# Antibody Fv variants against a bacterial DUF2442 domain-containing protein

Target, a bacterial DUF2442 domain-containing protein: MNSLEVEARTRKVWFDEENLWLLLYDGRQLSVPLSFFPRLLHATAEQRANLTISGGGTGLHWDEIDEDISVRGLLLGYGDQTVDRKNQAATG

Starting Fv, with heavy (HC) and light (LC) chains each numbered sequentially: VH: EVTLKESGPALVKPTQTLTLTCTFSGFSLSTPGTHVGWIRQPPGKALEWLANINRTDIKDYNPSLKNRLTISKDTSKNQVVLTMTNMDPVDTATYYCAREYRNAFAVWGQGTMVTVSS VL: DIQMTQSPSSLSASVGDRVTITCLASEDIDSKLAWYQQKPGKAPKLLIYAASSLQSGVPSRFSGSGSGTDYTLTISSLQPEDFATYYCQQGGTVPYTFGGGTKVEIK

This is the structural model for those sequences.
């Protein structure tokens, strides 16, 4: 069984200058370059801290900057999947 | 000035469905980072969060209520509606709607007391 | 779900006293902790958000501190209008959860 077959649930999120970091409930840590997420890259520290975790750890939501990340998507290597959602959300 | 006001029945019989409307002014749900949520408080007891909804129709529910809850919005009317099915006397409480921003409920409605009895 | 254990459940104090209320989260909530004041028959009023940030219009005698799982609300010099019930709330992880409340009464 590889790591992609185990549902990943986020316990904690933090940032350094280059990366978004996740600690998962099973003890794994994941780092993802902020360059994959321009809205997070260009966000203030306060905006980055304005995070809600949903689905028992499977969803990460920065509603103020219109960024929604699937933890499974991060494990599969998906990057900036929410760029078009900001435009769609603004229209309705 | 931000205000919210709850409306709905004061008395509901067991098994009936409760529908509550939150009408608000001084802000719009179209504001990024803003949610409207519902919280209840049984007489003399602690607060219990029920549900939230945001501008893009992302909805969160308290799982302890086992799919009894439905939240919806009408952004053009500045309204949020909560529906709660299969009411029971233990659901007797004051129900509040509130504006949530940055993980906290900054402005609350006055609340509406809902009594569930035969 | 993240359980919030608030203590004490009640306390008696005099005007001018320093009052401390604690809130323990069952998991790290990353300082996404709010404190509310509630008077009988009224809606809760937000005092502190993000563990230590004072809400606009709230007197500076109220302060919040803590991180991780352990959080504290302090009233530096209790005033007559501060006799109320206080609640903590975590807002980082759905479902949002509240503490059981602390009733502050006149001694």
């Amino acid at each position: 069984m590889n790591s992609l077959e185990v549902e990943a649930r986020t316990r904690k999120v933090w940032f350094d200058e280059e990366n978004l970091w996740l600690l998962l409930y099973d003890g794994r840590q994941l780092s993802v370059p902020l360059s994959f997420f321009p809205r997070l890259l260009h966000a203030t520290a306060e905006q980055r801290a304005n995070l809600t975790i949903s689905g028992g750890g499977t969803g990460l939501h920065w509603d103020e900057i219109d960024e929604d990340i699937s933890v499974r998507g991060l494990l599969l290597g998906y990057g900036d999947q929410t760029v078009d959602r900001k435009n769609q959300a603004a229209t309705g | 000035e931000v205000t919210l006001k709850e409306s709905g029945p004061a008395l509901v019989k067991p098994t009936q469905t409760l529908t509550l409307t939150c009408t608000f002014s001084g802000f719009s749900l179209s504001t990024p980072g803003t949610h409207v949520g519902w919280i209840r408080q049984p007489p003399g007891k602690a607060l219990e969060w029920l549900a939230n909804i945001n501008r893009t129709d992302i909805k969160d529910y308290n799982p302890s209520l086992k799919n009894r809850l439905t939240i919806s919005k009408d952004t053009s009317k500045n309204q949020v509606v909560l529906t709660m099915t299969n009411m029971d006397p233990v659901d007797t409480a004051t129900y509040y709607c509130a504006r949530e921003y940055r993980n906290a409920f900054a402005v609350w409605g006055q609340g509406t007391m809902v009594t569930v009895s035969s | 779900d993240i359980q919030m254990t608030q203590s004490p459940s009640s306390l008696s104090a005099s005007v001018g006293d320093r009052v401390t209320i604690t809130c323990l989260a069952s998991e790290d909530i990353d300082s996404k902790l709010a404190w509310y004041q509630q008077k009988p028959g009224k809606a809760p009023k937000l005092l502190i958000y993000a563990a230590s940030s004072l809400q606009s219009g709230v007197p500076s005698r109220f302060s919040g501190s803590g991180s991780g799982t352990d959080y504290t609300l302090t009233i530096s010099s209790l005033q007559p209008e501060d006799f109320a019930t206080y609640y903590c709330q975590q807002g980082g992880t759905v479902p949002y959860t509240f503490g059981g409340g602390t009733k502050v009464e006149i001694k």

All structures and binding effects here were predicted by computation, and none was measured.

## LC CDR1, LC CDR3 and HC CDR2

The first candidate combined LC K32V and Y96H. LC Lys32 had hydrogen-bonded to the backbone of target Ala49 and rested against Leu51, while LC Tyr96 only grazed target Thr52. The pair ranked lower than the starting design, which remained the running best. No reliable pose emerged, though valine's inability to make the lysine's hydrogen bond may have contributed.

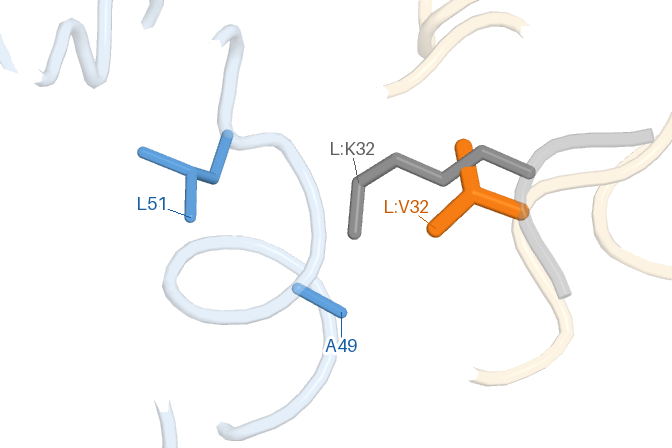
LC K32V beside target Ala49 and Leu51, with the old side chain in gray, the new one in orange and target residues in blue. In every panel, a dashed line is a polar contact in that particular model; a bond that most other predictions lack is treated as absent in the text.

Next came HC N54D with R55M. HC Asn54 had been in marginal contact with target Asp63, whereas HC Arg55 bonded to that residue's backbone and formed a salt bridge with target Asp66. The calculation disfavored this candidate and left its placement uncertain. Removing a positive charge and adding a negative one probably suited this acidic patch poorly.

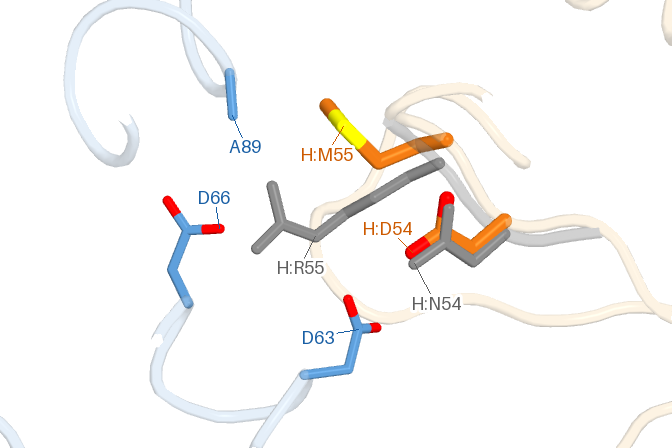
HC N54D and R55M, overlaid on the earlier pose, near target Asp63 and Asp66.

LC K32H and G92S altered the lysine beside target Ala49 and Leu51, along with a glycine whose backbone paired with that of target Ile53. The candidate was predicted to bind worse. Without a dependable structure, neither substitution could be singled out, although histidine may have lacked lysine's reach and charge.

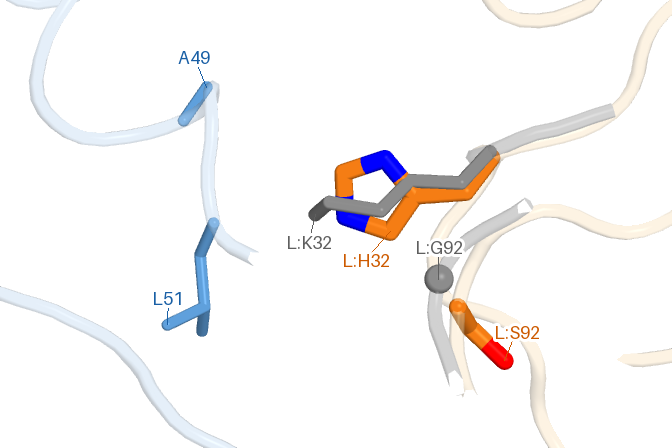
LC K32H and G92S, superimposed on the earlier pose, with target Ala49 and Leu51.

LC D30F and K32W put aromatic rings in place of the same lysine and an aspartate that had brushed target Val13. This pair ranked far lower. Its contacts could not be assigned reliably, but the bulky rings may have been hard to accommodate where charged side chains had sat.

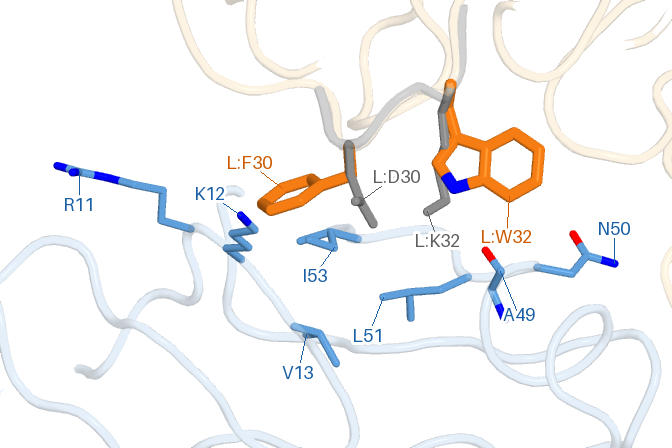
LC D30F and K32W, placed on the earlier pose, near target Lys12, Val13, Ala49 and Leu51.

HC R55Y alone replaced the arginine that engaged target Asp66 and the Asp63 backbone. It was predicted to destabilize the complex, so the starting design still stood. Although the pose was unresolved, loss of the salt bridge was a likely cause, since tyrosine offers a hydrogen-bonding group but no positive charge.

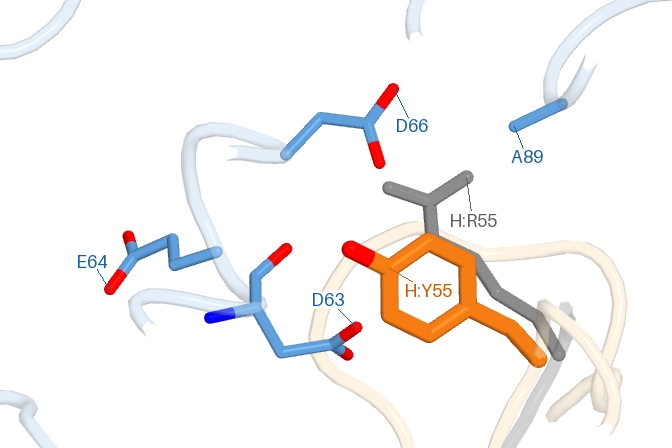
HC R55Y, overlaid on the earlier pose, with target Asp63, Glu64 and Asp66.

## Target Ile53 and the acidic loop

HC I58N and LC T93I changed residues that lay just within reach of target Asp68 and Ile53, respectively. The candidate ranked higher and became the running best. LC Ile93 now packed against target Ile53, while HC Asn58 had no persistent partner. The added hydrophobic contact was a plausible source of the gain, but the substitutions were not tested separately.

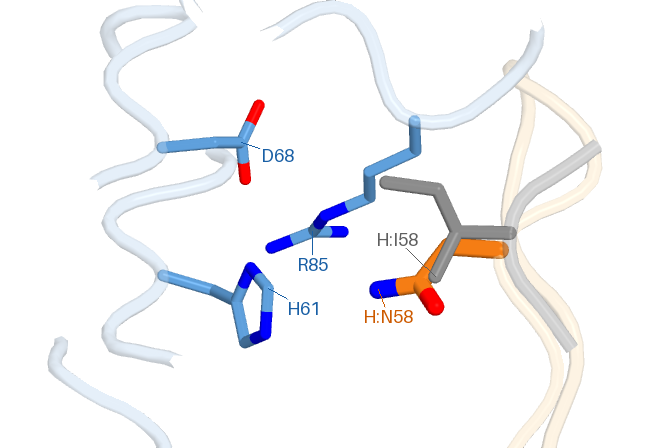
HC I58N with target His61, Asp68 and Arg85.

On that background, HC R55W was paired with LC G92Q. The arginine had held target Asp66 and the Asp63 backbone, and the glycine had bonded to the backbone of target Ile53. By the score, the result was far inferior. It yielded no trustworthy pose. Losing the arginine's charge probably hurt again, while the glutamine's share remained unknown.

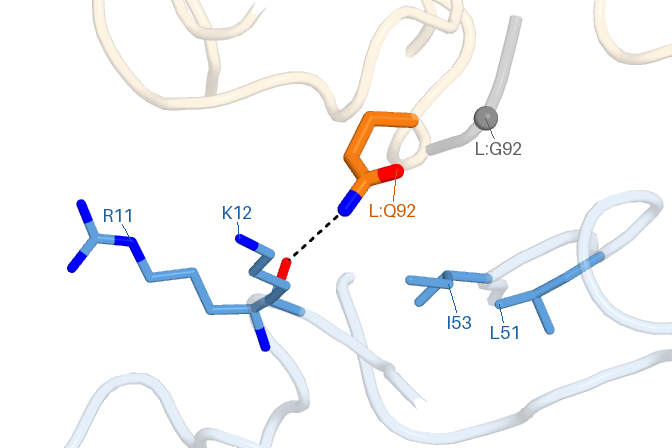
LC G92Q among target Arg11, Lys12, Leu51 and Ile53.

HC H35R replaced a histidine that lay against target Asp63. The calculation favored it, and it was carried forward. HC Arg35 formed a salt bridge with Asp63, and nearby HC Gly33 gained a backbone-to-backbone hydrogen bond with the same target residue. A longer, reliably positive side chain appeared to complement this acidic loop better than a mostly neutral histidine.

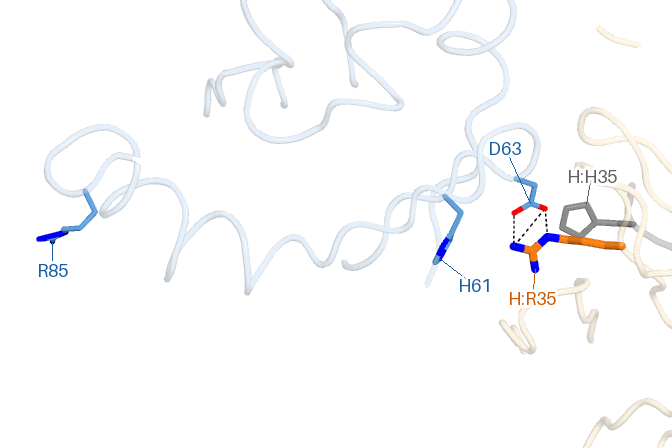
HC H35R with target His61, Asp63 and Arg85.

HC G33R then placed an arginine at that glycine, the backbone partner of target Asp63. Predicted binding was worse, and the glycine stayed. HC Arg33 leaned on target Glu64 without forming a salt bridge, and the backbone bond disappeared, although HC Arg35 picked up contact with target Thr52. Extra positive charge apparently could not make up for a disturbed backbone fit.

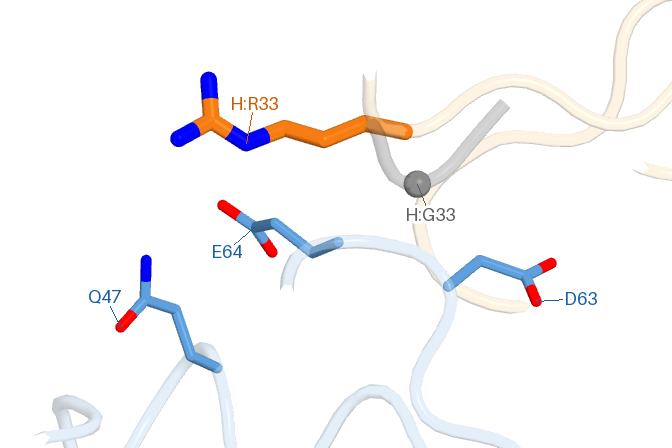
HC G33R near target Gln47, Asp63 and Glu64, with the old binder overlaid on the new pose.

## The target segment from Leu51 to Gly56

LC V94T exchanged a methyl group for a hydroxyl. The valine had paired its backbone with that of target Ile53 and sat against Ser54. This candidate ranked far higher and took over as the running best. LC Thr94 kept those contacts, added a backbone bond with target Gly56 and hydrogen-bonded through its side chain to the Gly55 backbone. HC Asn54, Thr56 and Asp60 gained packing against target Asp63, Asp66 and Ser54, respectively, while LC Gly92 lost its bond to Ile53 and LC Tyr96 eased away from Thr52. Threonine likely suited the site because it preserved valine's shape while satisfying a polar group in the target's glycine-rich loop.

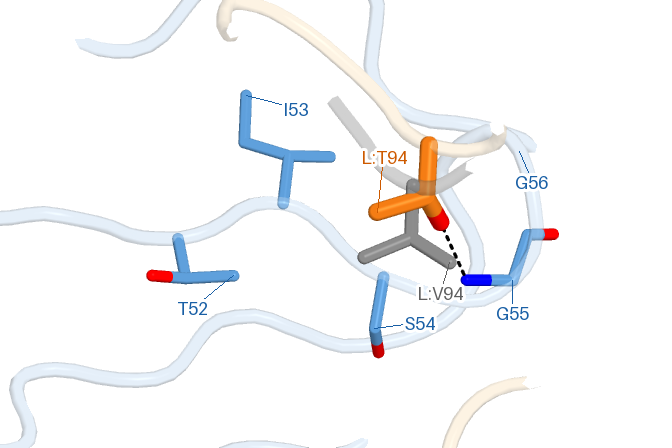
LC V94T along the target segment from Thr52 to Gly56.

HC N103Y and LC T94Y replaced an asparagine bonded to target Thr52 and the Leu51 backbone, together with the threonine that ran along target Ile53 to Gly56. The pair was strongly disfavored by the calculation. HC Tyr103 found no lasting contact. LC Tyr94 lay against target Thr52 and Ser54 and kept the Ile53 bond, but lost those to Gly55 and Gly56. HC Thr56 and Asn58 also lost contacts. Both sites seemed to need compact polar groups, though their separate costs were unknown.

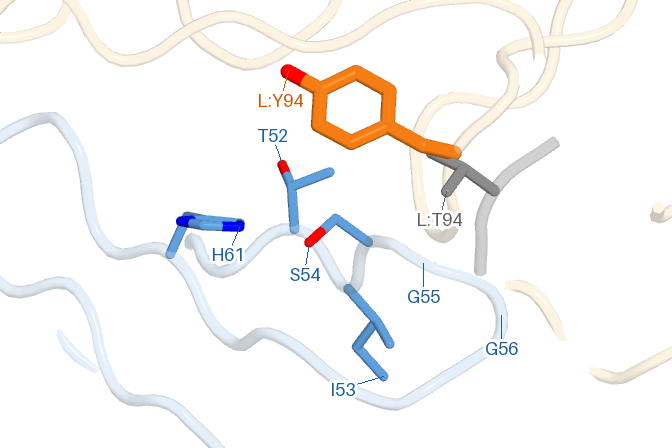
LC T94Y with target Thr52 through Gly56 and His61.

HC N54Y and N58S changed asparagines that by now packed against and hydrogen-bonded to target Asp63 and His61, respectively. The candidate ranked lower than the running best. HC Tyr54 touched both target residues but bonded to neither, and HC Ser58 scarcely reached His61. Contacts elsewhere shifted in both directions, so the missing hydrogen bonds were only a probable explanation.

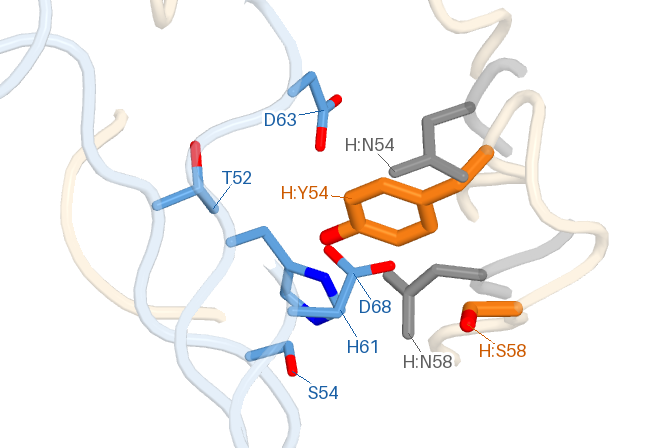
HC N54Y and N58S near target His61, Asp63 and Asp68.

HC D60N neutralized an aspartate that rested on target Ser54 and hydrogen-bonded to the Gly55 backbone. This substitution was predicted to destabilize the complex and was dropped. HC Asn60 retained only faint contact with either residue, and new bonds elsewhere, including HC Tyr101 to target Glu64, did not compensate. The carboxylate was plausibly a better acceptor for a backbone NH than the neutral amide.

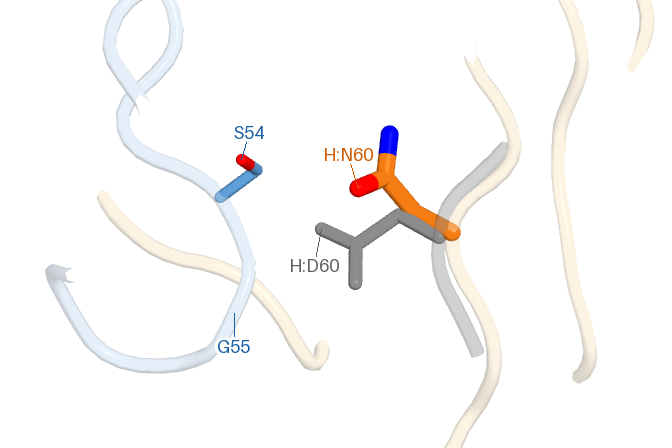
HC D60N beside target Ser54 and Gly55.

LC Y96F removed the hydroxyl from a tyrosine that skimmed target Thr52. The ranking was essentially unchanged, and the running best kept its tyrosine. LC Phe96 packed more fully against Thr52 and LC Gly92 regained its bond to target Ile53, but LC Ile93 lost packing against target Arg11 and Tyr25, as did HC Asn54 against Asp63. These gains and losses may have cancelled out.

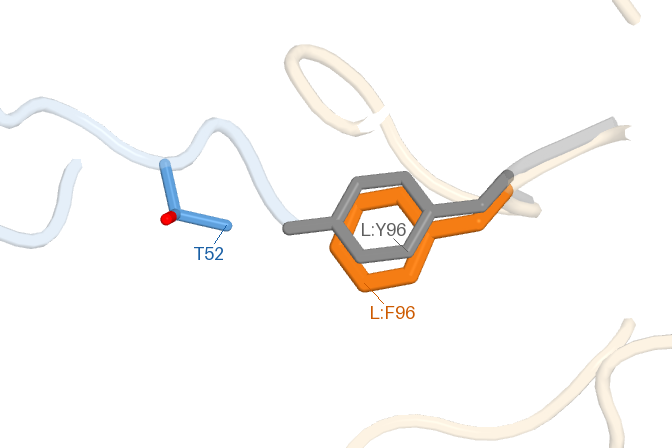
LC Y96F next to target Thr52.

HC E100R and N103D altered the charges in HC CDR3. The glutamate had hardly touched target Thr52, whereas the asparagine bonded to both Thr52 and the Leu51 backbone. The combination was inferior by the score. HC Arg100 remained peripheral, and HC Asp103 held no stable contact. Aspartate lacks asparagine's side-chain hydrogen-bond donor, which could explain the lost backbone bond, although the charge reversal at HC position 100 may also have mattered.

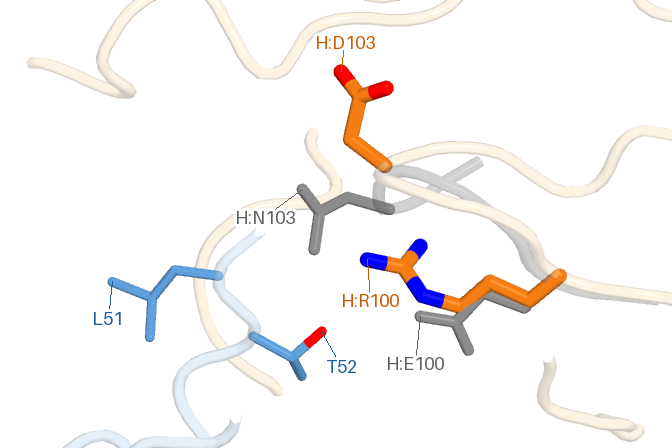
HC E100R and N103D with target Leu51 and Thr52.

## Target Arg11, Lys12 and the central contacts

LC G92Y and Y96W enlarged residues that were then making only glancing contact with target Ile53 and Thr52, respectively. The candidate was predicted to bind better, and both substitutions entered the running best. LC Tyr92 hydrogen-bonded to the backbone of target Arg11, and LC Trp96 settled against Thr52. Meanwhile, HC Asn54 lost packing against target Asp63, and LC Lys32 lost a bond it had been making to the Leu51 backbone. The larger side chains probably reached underused surface, but neither could be credited alone.

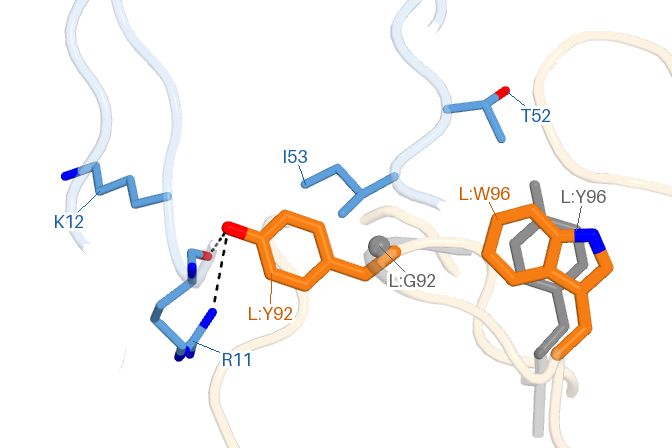
LC G92Y and Y96W with target Arg11, Lys12, Thr52 and Ile53.

LC D28Q replaced an aspartate that had formed a salt bridge with target Lys12 in the starting design but no longer had a consistent partner. The calculation showed no clear preference, so the aspartate stayed. LC Gln28 merely brushed Lys12, suggesting that this position contributed little in this background.

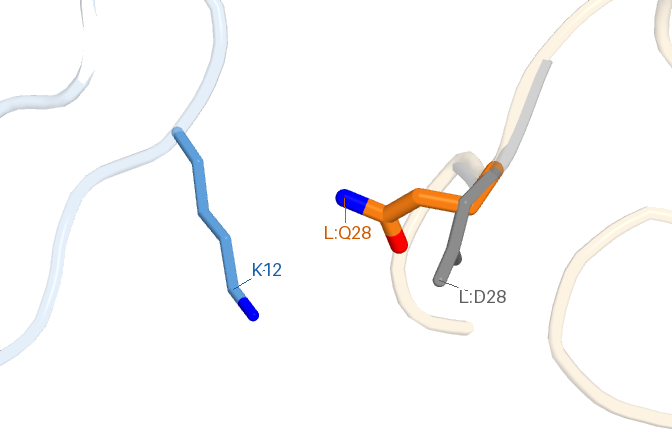
LC D28Q near target Lys12, with the old binder superimposed on the new pose.

HC R35H and LC T94V restored the starting residues at both positions. The arginine had formed a salt bridge with target Asp63, and the threonine had engaged target Ile53 through Gly56. Together they were predicted to destabilize the complex greatly. HC His35 still touched Asp63, and LC Val94 kept its backbone bonds and its packing against Ser54, but the salt bridge and the bond to Gly55 were gone. HC Gly33, Thr56 and Asn58 also lost contacts, which gains at LC Asp28, Lys32 and Tyr92 did not offset. In line with the earlier single substitutions, the charge and the hydroxyl seemed to supply what packing could not.

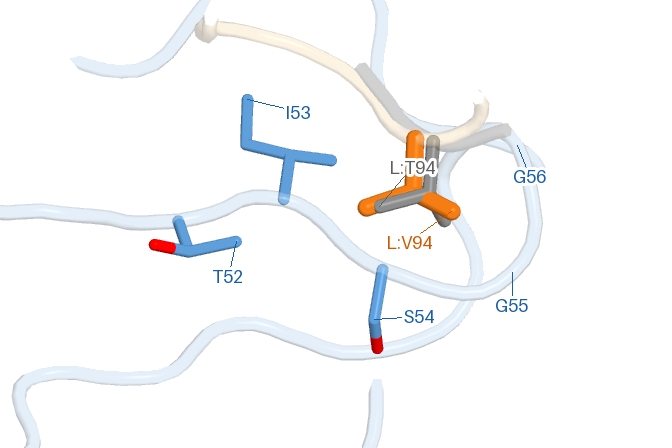
LC T94V alongside target Thr52 through Gly56.

## The whole interface

The best design overall carried HC H35R and I58N with LC G92Y, T93I, V94T and Y96W. It ranked far higher than the starting design, and its interface was modelled with confidence.

Its sequence was: VH: EVTLKESGPALVKPTQTLTLTCTFSGFSLSTPGTRVGWIRQPPGKALEWLANINRTDNKDYNPSLKNRLTISKDTSKNQVVLTMTNMDPVDTATYYCAREYRNAFAVWGQGTMVTVSS VL: DIQMTQSPSSLSASVGDRVTITCLASEDIDSKLAWYQQKPGKAPKLLIYAASSLQSGVPSRFSGSGSGTDYTLTISSLQPEDFATYYCQQGYITPWTFGGGTKVEIK

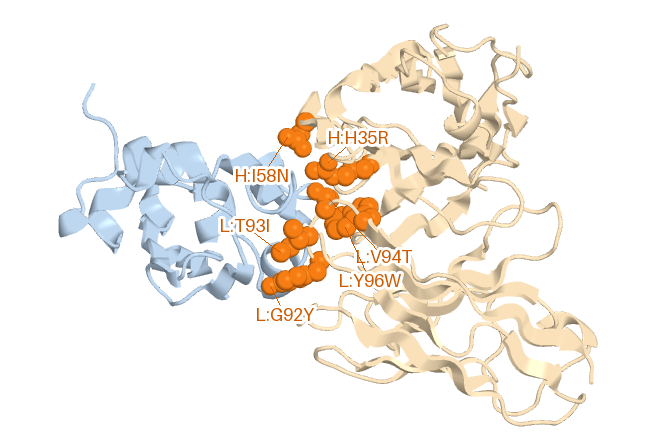
The whole final complex, with the target in pale blue, the binder in pale orange and side chains that differ from the start as orange spheres.

Facing the target's acidic surface, the predictions favored arginines placed to form salt bridges: HC Arg35 with target Asp63 and HC Arg55 with Asp66. HC Arg102 paired similarly with target Glu46 but was never varied. Glycine at HC position 33 and asparagines at 54 and 58 supported the fit around target His61 and Asp63.

Along target Leu51 to Gly56, the predictions favored small polar side chains able to bond to the backbone, most clearly LC Thr94, along with HC Asp60 and probably HC Asn103. Larger residues were favored beside them, with LC Tyr92 reaching target Arg11, LC Ile93 covering Tyr25, Ile53 and Gly56, and LC Trp96 meeting Thr52, although each arrived as part of a pair.

The changes to avoid, according to the calculations, were removing the charge of HC Arg55 or Asp60 and putting arginine in place of HC Gly33. Paired substitutions also argued, less directly, against replacing LC Lys32, against aspartate at HC position 103, and against tyrosine at HC positions 54 and 103 or LC position 94, where compact side chains had made well-placed hydrogen bonds.